The target was a bacterial deoxyuridine 5'-triphosphate nucleotidohydrolase, the enzyme that hydrolyses dUTP to dUMP. Its binding site combined an exposed strand edge, a patch of hydrophobic side chains and loops bearing charged residues.

Target sequence: MSQAASGMDLYAAVDSETVVERNEVILIPTGIFIALPLGYEAQVRPRSGLALKHGITIVNSPGTIDSDYRGEIGIILCNQGKGKFVVERGMRIAQLVVQPVIHAELEEVEELEDTHRGEGGFGHTGH

Starting minibinder, 71 residues: MVRYKVNDDGNYVIYEVEDDDDPLIRYITIYNDDDEELVKILFRFRDEDTLDMFMSWFEDLMEELGAEVIE

A model of the two together, with the target as the first chain:
């Protein structure tokens, strides 16, 4: 079932050709808003081809979209390459991966006298 | 409403695309091969161009995966 939750391409929804100069950080809109059910999150992941071929990174985008986020999905790019990089409308710039979130329920308890041991609750007649 | 059946080595997944009264909203629901809903995602698009671009990509992806359109 490897394709059941496969990533979805995110495309640049810029109004016109957008130039990203060397060392420039820019927000690229995707024009997409999502609502995830409880227990799910989405992650924005970089496309390795952009990093290898053009020196483009996604800055400050851990890419986590919680189930209560309703804003536009935006991609923060940084051009660490040697020359300018041009973002055209419809260019694939990132990937969105939707996946379930499993929370371990951690319960911090005070020490239980009957579980500390060797004697547990059985070692004392008043437990 | 359009459903795509994608086969994967003897199993399958169903992708269901539904419209909304708001023309810029689509739902994509994923079902396993026991017809159990795995997830339902609401997508809202800024404008028709963005919606068309995304849906064209989605349809191309379904074709790449060899999906069968079902009712």
């Amino acid at each position: 079932m490897s394709q059941a939750a496969s990533g979805m391409d995110l495309y640049a929804a810029v109004d016109s050709e957008t130039v990203v100069e060397r060392n420039e950080v820019i927000l690229i809109p995707t024009g997409i808003f999502i609502a995830l059910p409880l227990g799910y999150e989405a992650q924005v992941r970089p496309r390795s081809g952009l990093a290898l071929k053009h020196g483009i990174t996604i800055v400050n985008s851990p890419g986590t979209i919680d189930s209560d986020y309703r804003g536009e999905i935006g991609i923060i790019l940084c051009n660490q390459g040697k020359g300018k990089f041009v973002v055209e409308r419809g260019m694939r710039i990132a990937q969105l991966v939707v996946q379930p979130v499993i929370h371990a329920e951690l319960e911090e308890v005070e020490e239980l006298e009957d579980t500390h041991r060797g004697e547990g609750g059985f070692g004392h007649t008043g437990h | 409403m359009v459903r795509y059946k994608v086969n994967d080595d003897g199993n399958y997944v169903i992708y269901e695309v539904e419209d909304d009264d708001d023309p810029l909203i689509r739902y994509i629901t994923i079902y396993n091969d026991d017809d159990e809903e795995l997830v339902k995602i609401l997508f809202r698009f800024r404008d028709e161009d963005t919606l068309d671009m995304f849906m064209s990509w989605f349809e191309d992806l379904m074709e790449e995966l060899g999906a069968e359109v079902i009712e």

All structures and binding effects described here were predicted by computation, and none was measured.

The binder's fourth strand and the following loop paired with the target backbone at Gly31, Phe33 and Ala35, while its first helix lay over target Met8, Tyr11 and Ile32. Each step made several swaps in the baseline, the best design so far, and they were carried forward only if the variant ranked better.

## Step 1: Positions 13 and 44

Val13Ile and Arg44Leu left predicted binding essentially unchanged. Like the arginine, binder Leu44 lay against target Phe33 and hydrogen-bonded to it through the backbone, suggesting that the charge was dispensable. On the second strand, Ile13 traded valine's contact with target Ala4 for a light brush with Met1 and Ser2.

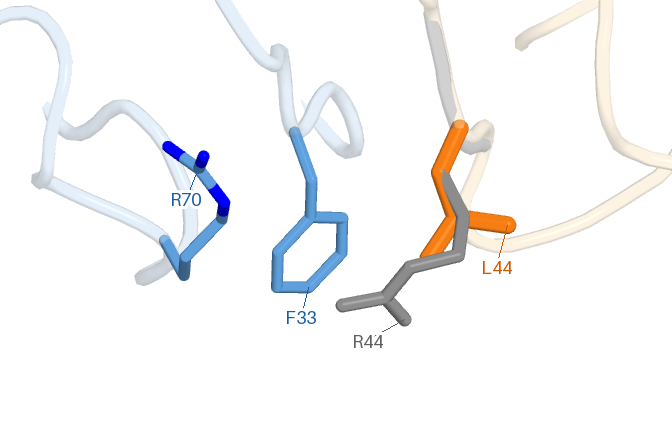
Arg44Leu beside target Phe33 and Arg70, with the old side chain gray, the new one orange and target residues blue. These views use one predicted model apiece and draw its polar contacts as dashes; the text goes by what most predictions agree on, which may be fewer bonds.

## Step 2: The fourth strand and its loop

Leu42Asp, Phe43Trp, Arg46Tyr and Asp47Trp together ranked worse. Both tryptophans reached more target surface, but the binder's loop gave up its salt bridges to target Asp15 and Arg89 and its hydrogen bond to Ala13. Binder Thr50 and Phe54 also lost packing. Added aromatic bulk apparently could not compensate.

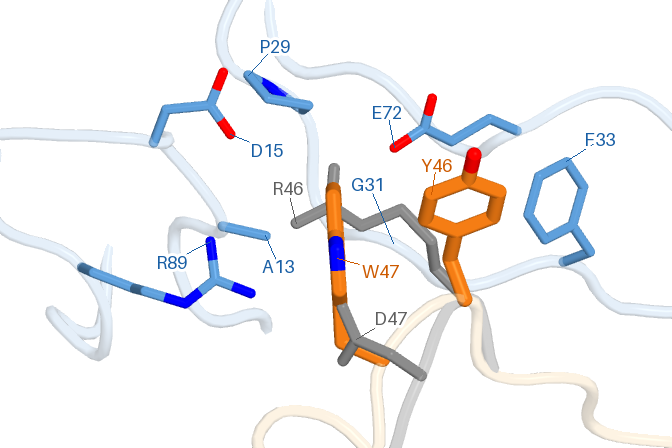
Arg46Tyr and Asp47Trp near target Ala13, Asp15, Phe33 and Arg89.

## Step 3: Positions 6 and 39

Val6Ile with Val39Thr reduced predicted binding, and the binder could not be placed reliably. Its Val6 had made no consistent contact, whereas Val39 had rested on target Pro37 and Tyr40. Threonine has valine's shape but replaces a methyl with a hydroxyl, plausibly a poor match for those rings.

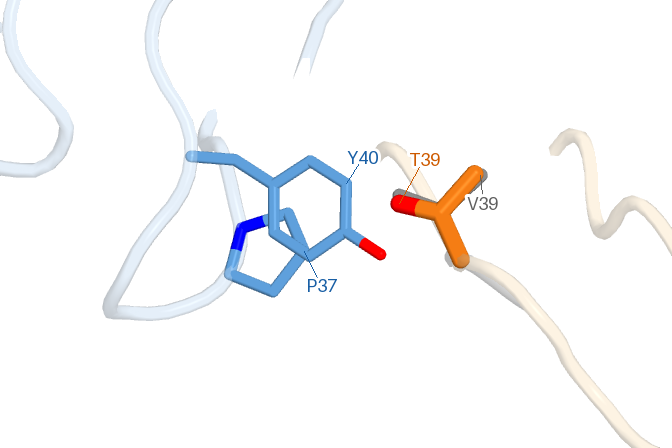
Val39Thr beside target Pro37 and Tyr40.

## Step 4: Positions 49 and 53

With Asp49Glu and Met53Gln in the helix, the design ranked about level with the baseline. The longer Glu49 formed a salt bridge with target Arg89, which aspartate had only grazed. Binder Gln53 kept methionine's packing on target Tyr11 and Gly90 and added a hydrogen bond to the Gly90 backbone. Such polar contacts may only have repaid the cost of displacing water.

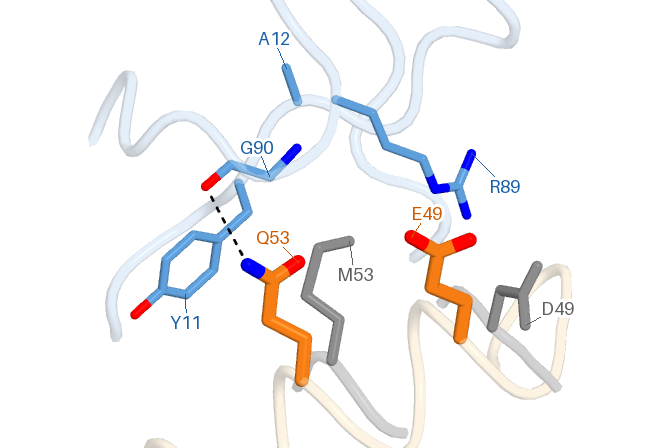
Met53Gln and Asp49Glu with target Tyr11, Arg89 and Gly90.

## Step 5: Positions 43 and 53

Phe43Arg and Met53Gln were predicted to destabilize the complex severely, and no dependable binding arrangement emerged. Binder Phe43 had sat against target Met8 and Ile34, hydrophobic residues that offer a charge no partner. Since Gln53 had been tolerated in step 4, the arginine was the likelier cause.

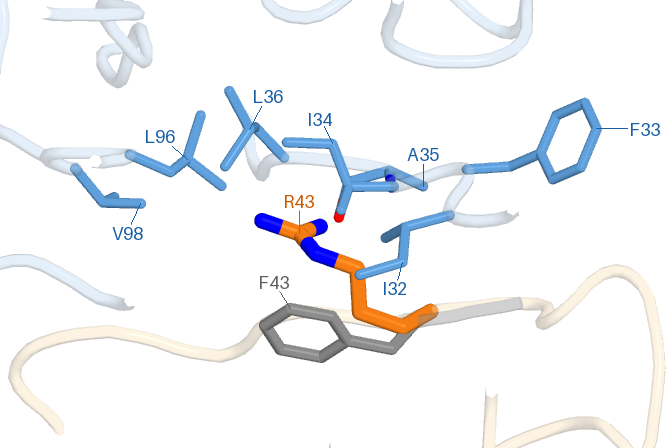
Phe43Arg, laid onto the earlier design's pose, near target Ile32, Ile34 and Leu96.

## Step 6: Positions 42 and 45

Leu42Ile and Phe45Tyr made no appreciable difference to the ranking. Binder residue 42 kept its backbone hydrogen bond and packing with target Ala35, and Tyr45 covered target Ile32 as phenylalanine had. These conservative swaps seemingly preserved what the strand already offered.

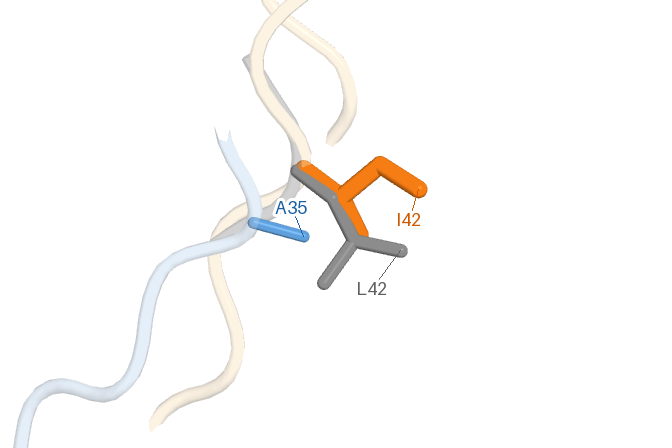
Leu42Ile beside target Ala35.

## Step 7: Side-chain size on the sheet

The modelled interface deteriorated sharply with Ile30Val, Ile41Val, Phe43Val and Phe45Leu, leaving the binder's placement uncertain. Binder Ile41 had covered target Leu36 and Val98, while the phenylalanines had covered target Met8, Ile32 and Ile34. Every replacement was hydrophobic but smaller, so lost volume probably mattered, either at the interface or within the binder's fold.

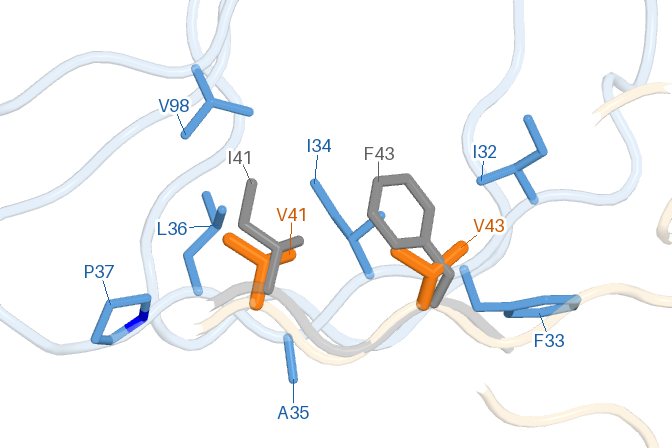
Ile41Val and Phe43Val with target Ile34, Leu36 and Val98.

## Step 8: Positions 15 and 44

Predicted binding was reduced by Tyr15Phe and Arg44Lys. Binder Lys44 retained arginine's contacts with target Phe33, and residue 15, on the second strand, lost only a faint touch on target Gln3 and Ala4. These small changes did not explain the decline.

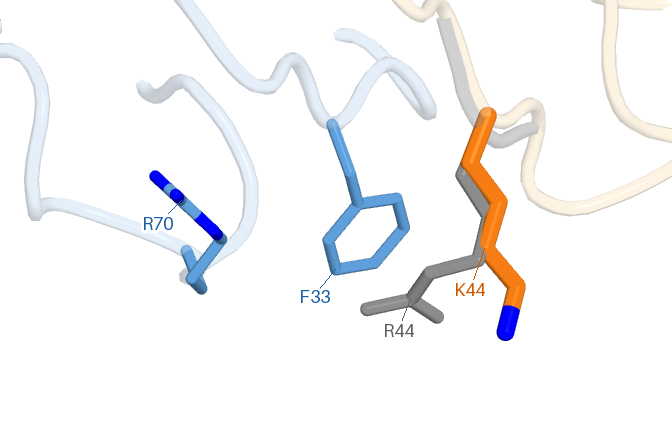
Arg44Lys near target Phe33 and Arg70.

## Step 9: Positions 30, 33, 49 and 50

Ile30Thr, Asp33Ser, Asp49Glu and Thr50Ile improved predicted binding, and all four entered the baseline. Binder Ile50 reached target Ala13 as well as Gly31, which threonine had already contacted. Salt bridges formed from binder Glu49 to target Arg89 and from binder Arg46 to target Glu72, while the new Thr30 and Ser33 made no lasting contact.

The same bridges had appeared in step 4 without benefit. The wider nonpolar packing of Ile50 was therefore an attractive explanation, although no variant isolated it.

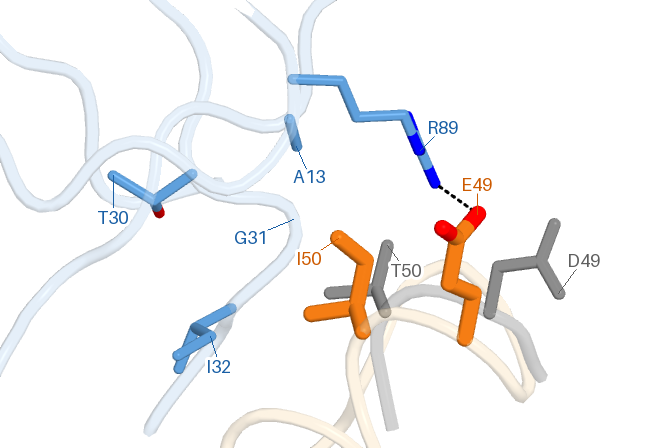
Thr50Ile and Asp49Glu with target Ala13, Gly31 and Arg89.

## Step 10: Arginines in the helix

Glu49Arg and Ile50Arg ranked far worse, yielding no trustworthy model of the complex. The swaps removed an acidic partner of target Arg89 and the nonpolar side chain over target Ala13 and Gly31. Charge repulsion and crowding could both have contributed.

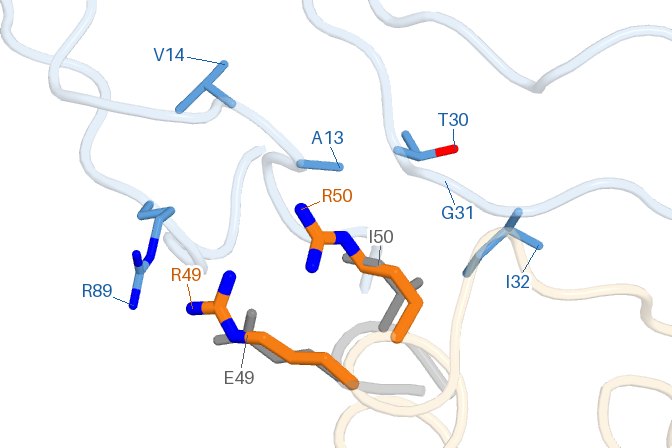
Ile50Arg and Glu49Arg with target Ala13, Gly31 and Arg89.

## Step 11: Positions 47 and 64

Asp47Glu and Glu64Ser were predicted to stabilize the complex, and both were kept. In the binder's loop, Glu47 maintained aspartate's salt bridge to target Arg89, while helix position 64 had no persistent contact before or after. The longer acid may have bridged more comfortably, but the contacts showed no clear reason for the gain.

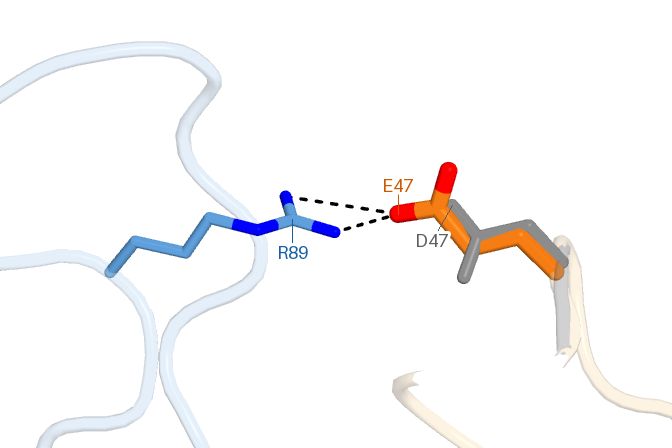
Asp47Glu beside target Arg89.

## Step 12: Positions 49 and 57

The modelled interface improved greatly with Glu49Asp and Trp57Gly, giving a new baseline. Binder Asp49 still bridged to target Arg89. The tryptophan had spread over target Gly7, Met8, Asp9 and Tyr11, whereas glycine scarcely reached Tyr11.

Elsewhere, binder Ile50 gained packing on target Ile32, and binder Met53 gained a backbone hydrogen bond with target Tyr11. Glycine usually costs helix stability, but removing the bulky ring may have let the helix settle better against the target.

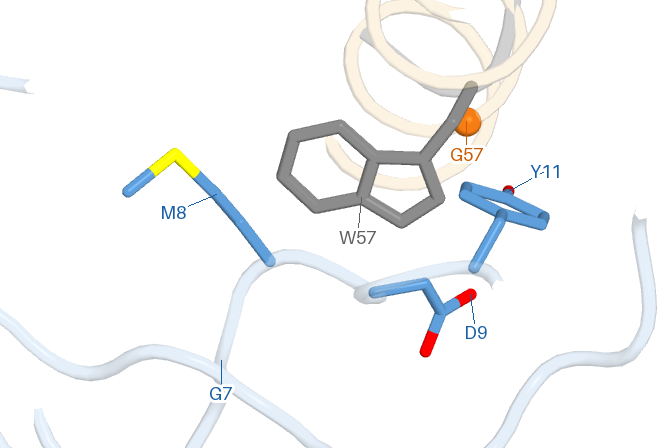
Trp57Gly with target Gly7, Met8, Asp9 and Tyr11.

## Step 13: Positions 44 and 57

Combining Arg44Leu with Gly57Trp reduced predicted binding. The tryptophan again covered target Met8, Asp9 and Tyr11, but binder Met53 lost its hydrogen bond and binder Phe58 came off target Met8. Leu44 kept the contacts with target Phe33 and had been tolerated in step 1, so the result supported the idea that a large residue 57 hindered its neighbours.

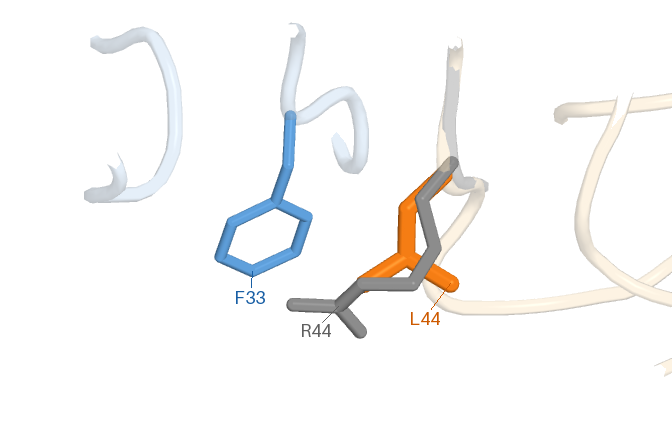
Arg44Leu beside target Phe33.

## Step 14: Positions 43 and 54

The variant carrying Phe43Ala and Phe54Leu ranked worse. On the binder's strand, Ala43 lost target Met8 and only skimmed Ile34. On its helix, Leu54 kept Met8 but lost target Ile32, and binder Ile50 also left Ile32. The rings had probably filled this hydrophobic patch more completely.

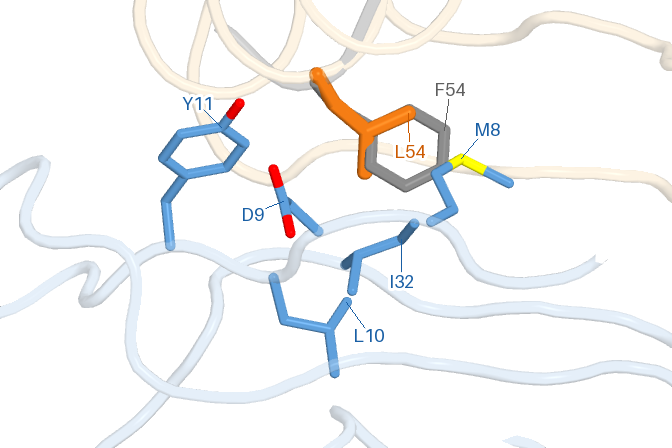
Phe54Leu near target Met8, Tyr11 and Ile32.

## Step 15: Positions 41 and 61

Ile41Phe and Leu61Gln were predicted to destabilize the complex. Binder Phe41 added target Pro37 to the existing contacts with Leu36 and Val98, and Gln61 hydrogen-bonded to the backbone of target Gly7, which leucine had hardly reached. However, binder Met53 lost its bond to target Tyr11, so the new contacts may have shifted the helix.

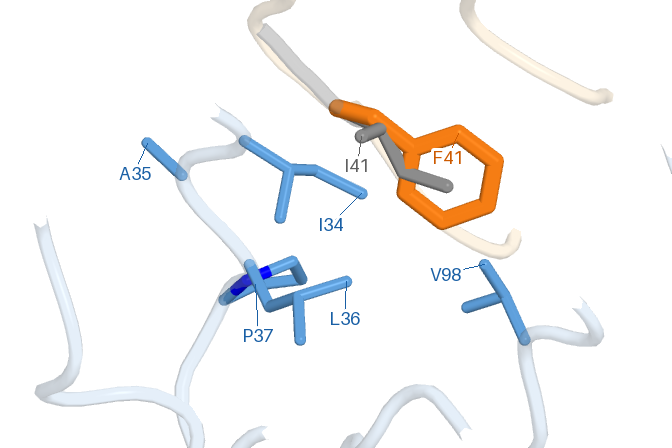
Ile41Phe with target Leu36, Pro37 and Val98.

## Step 16: Positions 42 and 61

Predicted binding held roughly steady with Leu42Arg and Leu61Thr. Binder Arg42 kept the backbone bond to target Ala35 despite lying near the like charge of target Arg70, and Thr61 remained peripheral. Binder Ile50 lost target Ile32 and Met53 lost its hydrogen bond, a warning that those contacts alone could not account for step 12.

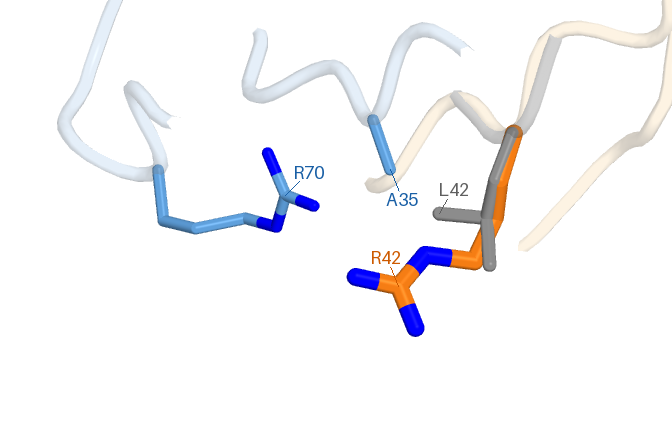
Leu42Arg near target Ala35 and Arg70.

## Step 17: Positions 46 and 57

Arg46Phe and Gly57Ala greatly reduced predicted binding. Binder Phe46 preserved the contacts with target Gly31 but could replace neither arginine's salt bridge to target Glu72 nor its hydrogen bond to the Ala13 backbone. Meanwhile, Ala57 pressed against target Tyr11 and binder Phe43 lost target Met8. The missing polar contacts were a likely cause, though the added methyl may have contributed.

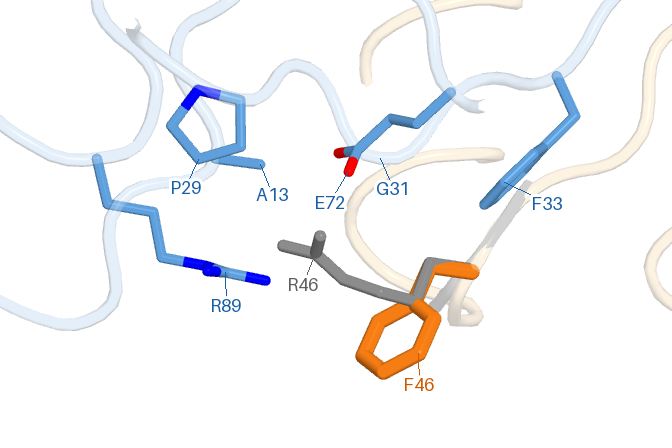
Arg46Phe with target Ala13, Gly31 and Glu72.

## Step 18: Positions 8, 42, 53 and 58

Asp8Thr, Leu42Glu, Met53Arg and Phe58Tyr ranked about the same as the baseline. Binder Thr8 eased away from target Gln3, but Glu42 still paired with target Ala35 and Tyr58 still met target Met8. Binder Arg53 lost the backbone hydrogen bond and lay near target Arg89, yet stayed against Tyr11 and Gly90, perhaps because its aliphatic stem could stand in for methionine.

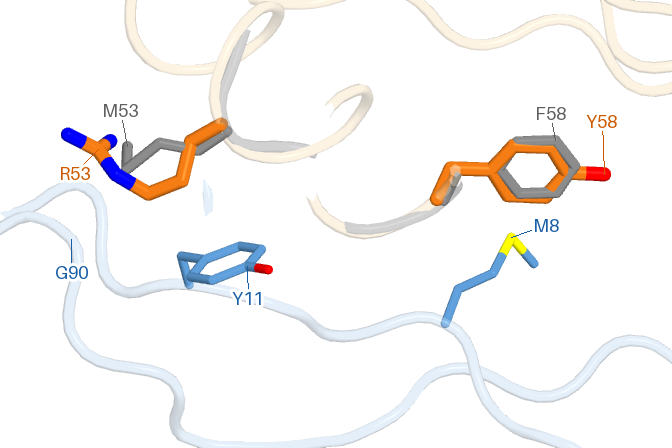
Met53Arg and Phe58Tyr with target Met8, Tyr11 and Gly90.

## Step 19: Positions 47 and 54

With Glu47Trp and Phe54Tyr, the modelled interface deteriorated severely. Binder Tyr54 extended phenylalanine's packing and hydrogen-bonded to the backbone of target Tyr11 and Thr30, but Trp47 forfeited the salt bridge to target Arg89. Binder Leu38 also lost its bond to target Tyr40, and Arg44 its packing on target Phe33. The missing acid, a shift to accommodate the hydroxyl, or both could have been responsible.

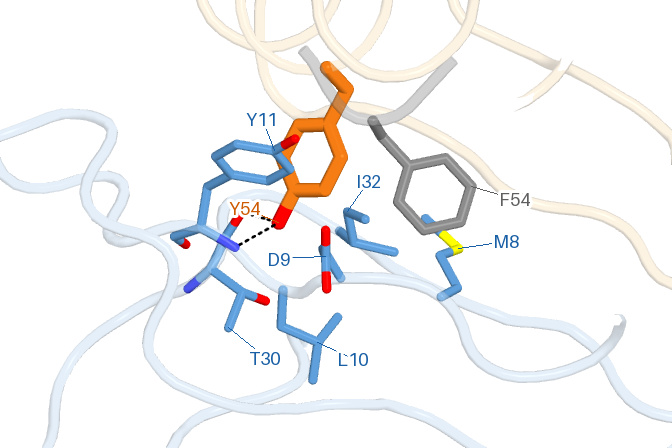
Phe54Tyr with target Met8, Tyr11, Thr30 and Ile32.

## The final design and its lessons

The best design came from step 12 and ranked far better than the start. It carried Ile30Thr, Asp33Ser, Asp47Glu, Thr50Ile, Trp57Gly and Glu64Ser, with position 49 restored to aspartate.

Final sequence: MVRYKVNDDGNYVIYEVEDDDDPLIRYITTYNSDDEELVKILFRFREEDILDMFMSGFEDLMESLGAEVIE

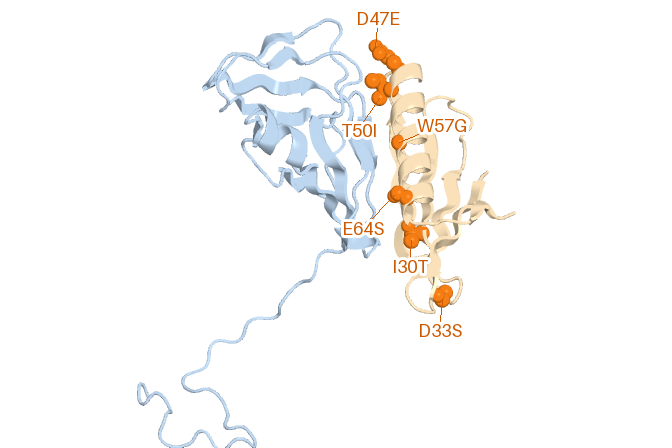
The final complex, with the target pale blue, the binder pale orange and side chains that differ from the start as orange spheres.

The predictions favored a binder strand paired with the target backbone from Gly31 to Ala35, supported by hydrophobic side chains: binder Val39, Ile41 and Phe43, and an aromatic ring at 45. Positions 42 and 44, which bonded through their backbones, accepted more variety. In the binder's loop and helix, they favored Arg46 facing target Ala13 and Glu72, acids at 47 and 49 facing target Arg89, nonpolar Ile50 and Phe54, a long side chain at 53, glycine at 57 and an aromatic ring at 58.

Because swaps came in groups, these preferences remained inferences. The predictions argued against shrinking the binder's hydrophobic strand residues or making them polar, replacing its loop charges with aromatic rings, placing arginines at 49 and 50, and filling position 57 with a bulky side chain.